Side-chain swaps in a minibinder against HopBA1

HopBA1 is a type III secretion system effector from Pseudomonas, and the sequence used here may cover just one domain of it. The site is a patch of helices and strands lined with hydrophobic side chains and bordered by polar and charged ones.

Target sequence: MYIGDEHGKLFIPKLITESAAKLKNAGVDHLAVEFVKHSDGAAFREALSDGKNAVKHFLEASWGRHGDAWLDKVSEALCSAHRAGIYVSGIDRKMAIDQPKTPMQKILYMKKRLALNVAWDAAATREASAVCANKSIVWGGAGHFSNSKTDGPKDMRPGLVISFDLTGRGSSRINDADEHSHIVIAGEDN

Starting binder, 63 residues: MSRRRRRRRRRARVLLLLIIILYFVYPASPSDIRAFVERVDPFMSPEEQERAFEEFVRERFGR

Every structure and outcome here is computed, and none rests on a binding measurement. Each mutant is compared with the parent sequence, meaning the best design so far. Swaps always refer to the binder.

Mutant 1. Combining L16R and I33V gives a large predicted loss. In the parent, Leu16 on the first helix sits among target Leu15, Ile162, Phe164 and Ile185, while Ile33 on the second helix meets target Ile183. The mutant has no reliable docked position. Burying a charge among hydrophobic residues is a plausible cause, but the shortened side chain at 33 may contribute.

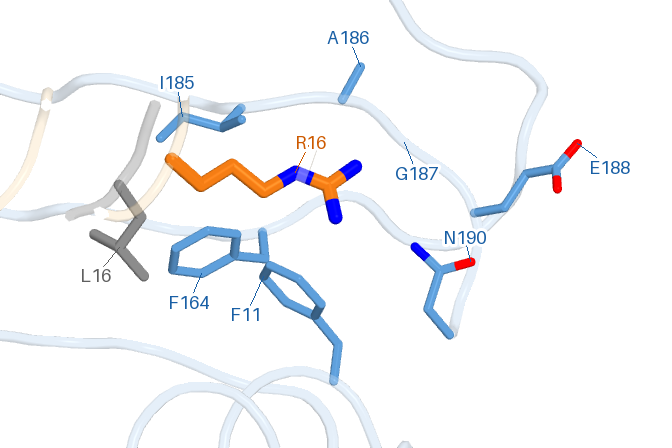
L16R near target Phe11, Phe164 and Ile185, with the old side chain in gray, the new one in orange and target residues in blue. These views use one predicted model apiece and draw its polar contacts as dashes; the text counts only contacts that most of the models share.

Mutant 2. With R9Y and I20Y, the design ranks lower. Position 9, on the first helix, leaves target Glu188 to lie against Phe11, Leu15 and Glu18, hydrogen bonding to the last. Tyr20 keeps the isoleucine's target partners, Met1 and Leu23, and binder Arg8 picks up target Gly168. New contacts thus need not mean improvement, and the cost cannot be assigned to either tyrosine.

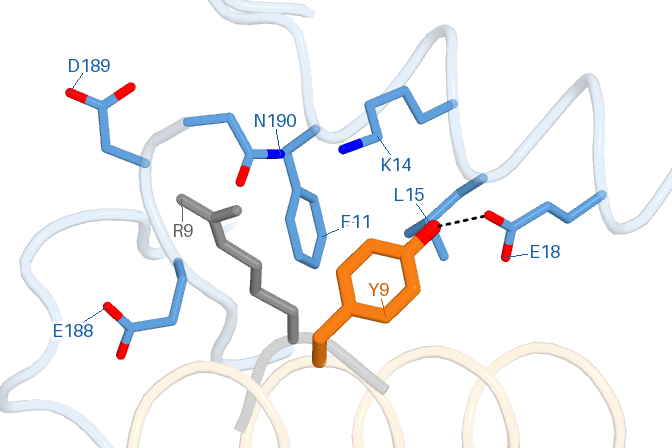
R9Y with target Phe11, Leu15, Glu18 and Glu188.

Mutant 3. Y23K is predicted to be very harmful. Tyr23, late in the first helix, rests against target Met1, Lys135 and Leu160 and makes a backbone hydrogen bond to Lys135. Lysine keeps Met1 and Leu160 but loses Lys135, perhaps because the positive charges repel. A new contact between binder Arg9 and target Asp189 does not compensate.

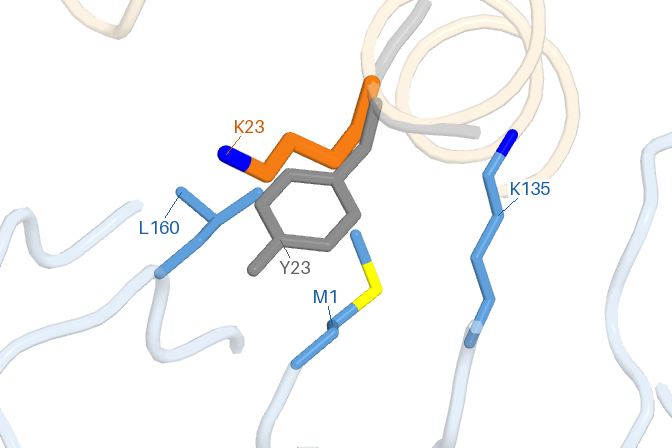
Y23K with target Met1, Lys135 and Leu160.

Mutant 4. The I20L mutant is expected to be a much weaker binder. Ile20 fits against target Met1 and Leu23, whereas with leucine the complex cannot be placed with confidence. The side chains are isomers of similar hydrophobicity, which suggests that this spot is sensitive to where the chain branches.

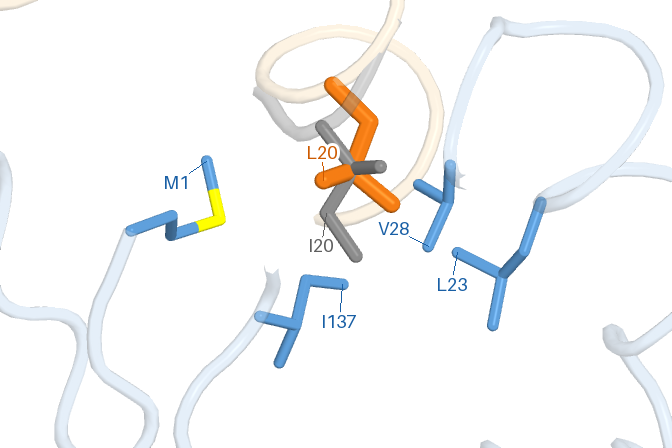
I20L with target Met1, Leu23, Val28 and Ile137.

Mutant 5. Together, Y23A and E38I underperform in silico. Ala23 only grazes target Met1 and Leu160 and loses the link to Lys135. Position 38, on the second helix, has no lasting target contact as either residue. The missing ring is the likelier cause, though it is not tested alone here.

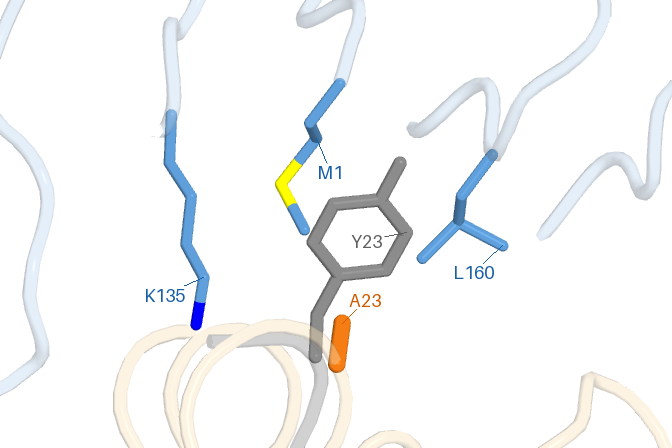
Y23A with target Met1, Lys135 and Leu160.

Mutant 6. R5I paired with L17A ranks far lower. In the parent's first helix, Arg5 just brushes target Glu188, while Leu17 lies against target Ser19 and Lys22. No dependable binding mode emerges for the mutant. Leu17 has more contact to lose, but this pair cannot separate the effects.

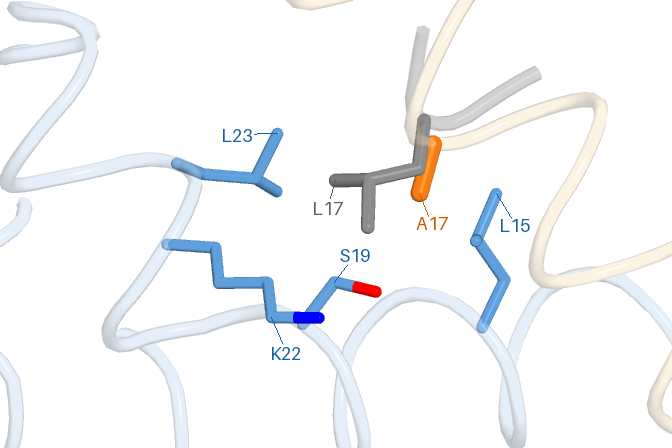
L17A, modelled together with R5I, beside target Leu15, Ser19, Lys22 and Leu23.

Mutant 7. L17A alone produces a large predicted loss. Alanine makes no steady contact with the target, so the packing on Ser19 and Lys22 disappears. Leucine probably supplies the reach to cover these residues, including the nonpolar stem of the lysine. This swap could by itself account for the previous result.

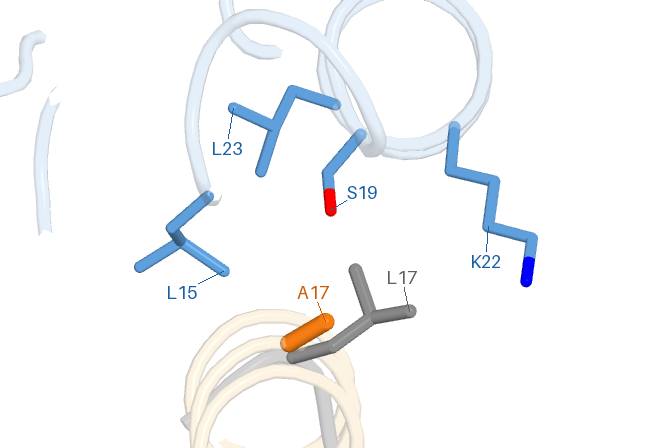
L17A on its own, beside target Leu15, Ser19, Lys22 and Leu23.

Mutant 8. The combination of L16E and I20T is predicted to be highly harmful. Position 16 faces the hydrophobic cluster around target Phe164, position 20 faces target Met1 and Leu23, and the mutant's placement is uncertain. Either a carboxylate or a hydroxyl could be costly here, since each would give up water without an obvious polar partner.

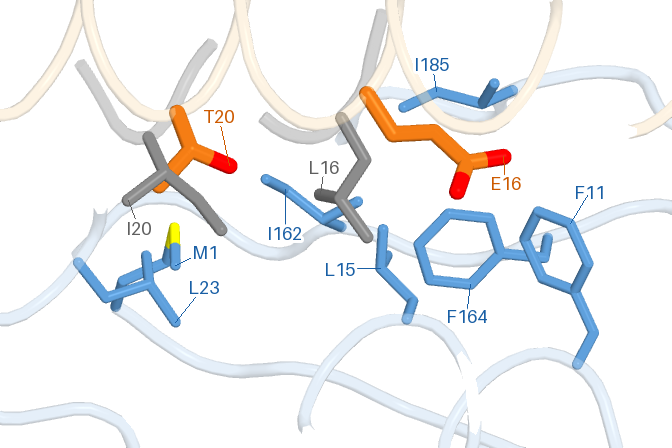
L16E and I20T with target Met1, Leu15, Leu23, Ile162, Phe164 and Ile185.

Mutant 9. R5K is predicted to be harmless, ranking about level with the parent sequence. Lysine, like arginine, only skims target Glu188. Keeping the charge at so marginal a contact apparently changes little, and the swap is not retained.

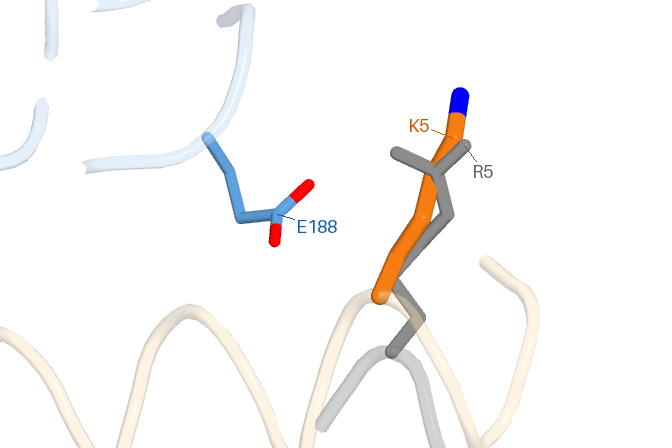
R5K with target Glu188.

Mutant 10. P27V underperforms badly in silico. Pro27 lies in the loop after the first helix and hardly reaches target Lys135, yet the valine mutant has no trustworthy docked structure. So light a contact does not explain the result. Proline's rigid backbone may help set the angle between the helices.

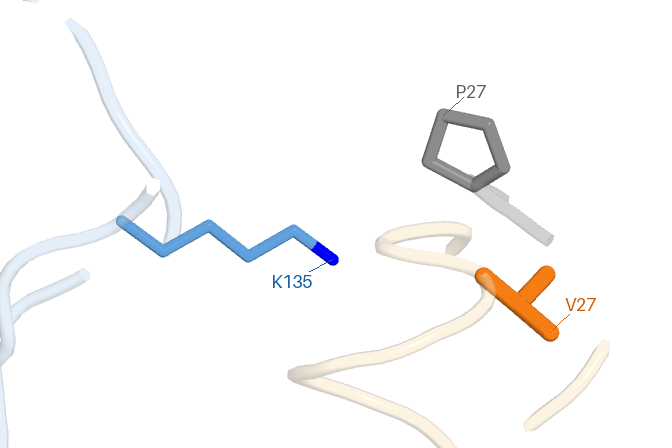
P27V with target Lys135.

Mutant 11. With P27F, the design is expected to be a far weaker binder. The faint contact with target Lys135 gives way to an uncertain complex. A small branched residue and a large aromatic one fare alike, which points to a need for proline's backbone geometry.

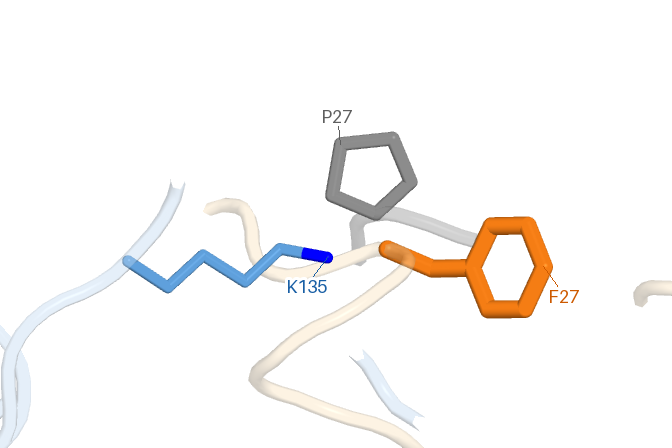
P27F with target Lys135.

Mutant 12. R8E leaves the ranking essentially unchanged. Arg8, on the first helix, forms a salt bridge with target Glu188, and glutamate puts a like charge there instead. Binder Arg13 gains packing on target Glu18. That may offset the repulsion, or the bridge may be worth little at the edge of the site. The parent keeps Arg8.

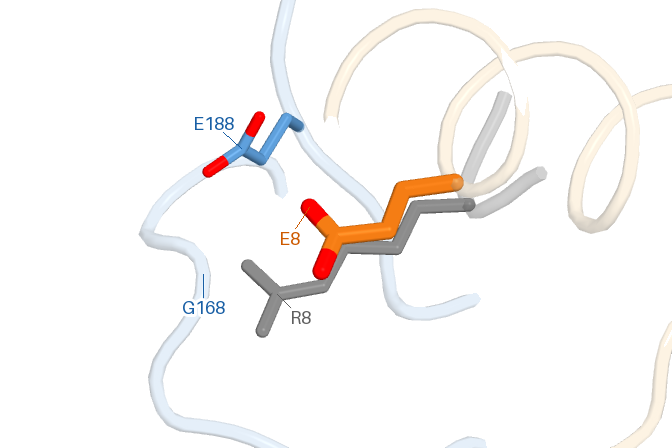
R8E with target Gly168 and Glu188.

Mutant 13. For Y23L, the result is a predicted loss. Leucine holds target Met1 and Leu160 but drops Lys135. Binder Leu16 and Ile19 also lose target Ile185, and Ile20 loses target Leu23, although Arg9 gains a salt bridge to target Asp189 and a hydrogen bond to the Glu188 backbone. Every replacement at 23 loses Lys135, suggesting that tyrosine helps seat this end of the helix.

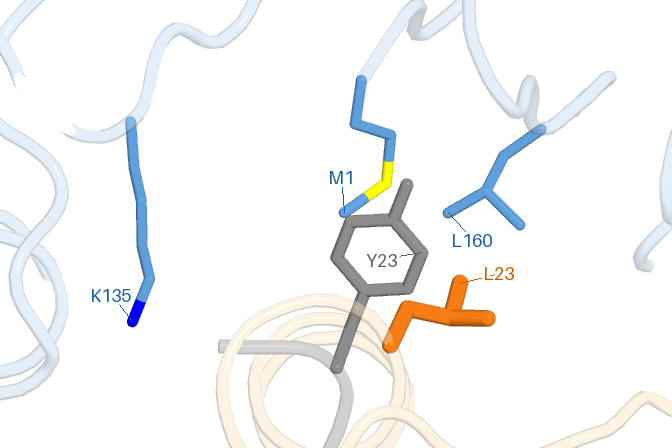
Y23L with target Met1, Lys135 and Leu160.

Mutant 14. R9S together with P30I ranks higher. Where Arg9 leaned on target Glu188, serine hydrogen bonds to the backbone of Glu188 and Asn190 and packs against Asn190. On the second helix, Ile30 keeps proline's contact with target Ser181 and adds Leu160. A short hydroxyl suits exposed backbone and isoleucine suits a leucine neighbour, so either swap could be responsible. Both enter the parent sequence.

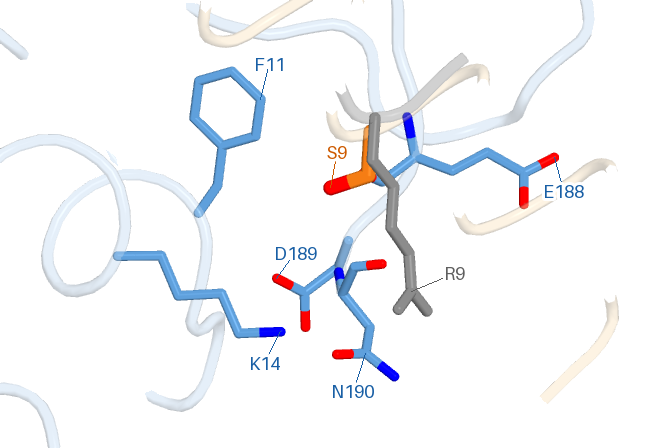
R9S with target Phe11, Glu188, Asp189 and Asn190.

Mutant 15. L16A is predicted to be helpful. Alanine keeps target Leu15 and Phe164 while giving up Ile162 and Ile185. Fewer contacts do not explain a gain, but leucine may have been crowded, with a methyl group letting the helix settle better. That would also fit the losses seen when the longer, charged arginine and glutamate were present. Ala16 is carried forward.

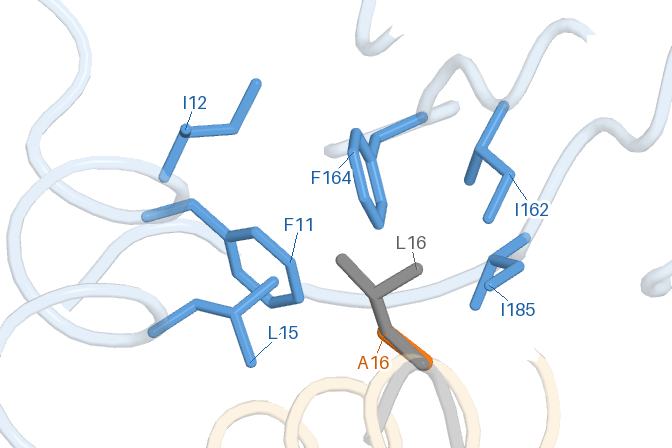
L16A with target Phe11, Leu15, Ile162, Phe164 and Ile185.

Mutant 16. The L15Y mutant outperforms its parent in silico. Binder Leu15, on the first helix, makes only glancing contact with target Ser172 and Ile185, whereas tyrosine packs properly on Ile185. Binder Pro42 and Phe43 now reach target Ala186, and Arg8 hydrogen bonds to the backbone of target Gly168. The broad ring probably fills spare room at this edge, and it joins the parent sequence.

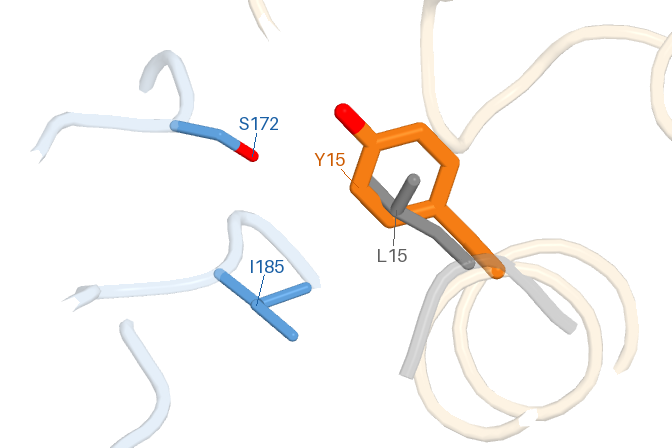
L15Y with target Ser172 and Ile185.

Mutant 17. L17W with I19L brings a large predicted loss. Trp17 adds target Leu23 to Ser19 and Lys22, Leu19 adds target Ile185 to Ile183, and binder Pro42 gains target Ser172. However, binder Ile20 loses target Leu23, and Arg8 loses its bond to Gly168. Tryptophan may crowd Ile20 away from its partner, but the swap at 19 could share the blame.

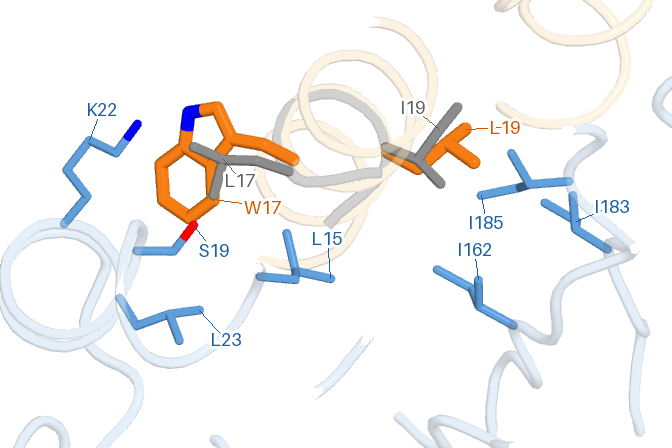
L17W and I19L with target Ser19, Lys22, Leu23, Ile183 and Ile185.

The best design overall is mutant 16, carrying R9S, L15Y, L16A and P30I. It ranks far above the starting binder, and its interface is predicted with confidence.

Final binder: MSRRRRRRSRRARVYALLIIILYFVYPASISDIRAFVERVDPFMSPEEQERAFEEFVRERFGR

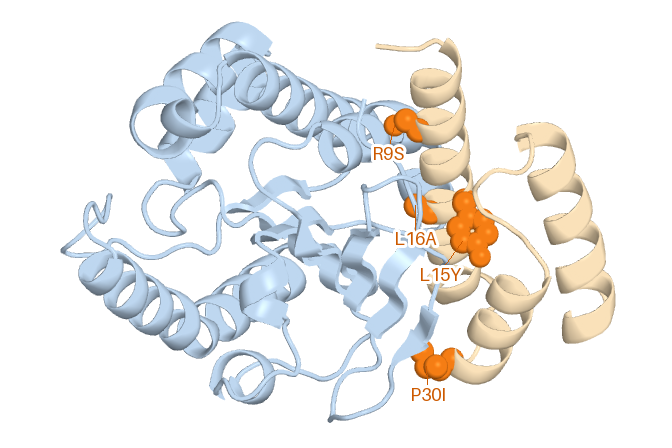
The final complex, with the target in pale blue, the binder in pale orange and side chains that differ from the start as orange spheres.

For this target, the predictions favor a closely fitted hydrophobic face on the binder's first helix. That means small, nonpolar Ala16 against target Leu15 and Phe164, aromatic Tyr15 on Ile185, medium-sized Leu17 across Ser19 and Lys22, and beta-branched Ile20 against Met1 and Leu23. Tyr23 is preferred beside target Met1 and Leu160, although in the final model the backbone bond to Lys135 comes from binder Phe24. The loop favors proline at 27, while Ser9 and Ile30 are supported only as a pair.

Binder Arg13 and Arg34 form modelled salt bridges with target Glu18 and Asp176, but neither was varied. Positions 5 and 8, near target Glu188, each tolerated the single swap tried there. The predictions argue against lysine at 23, trimming Leu17, replacing Pro27 or treating leucine as equivalent to Ile20. With less certainty, because those swaps came in pairs, they also discourage charge at 16 and extra bulk at 17 or 20.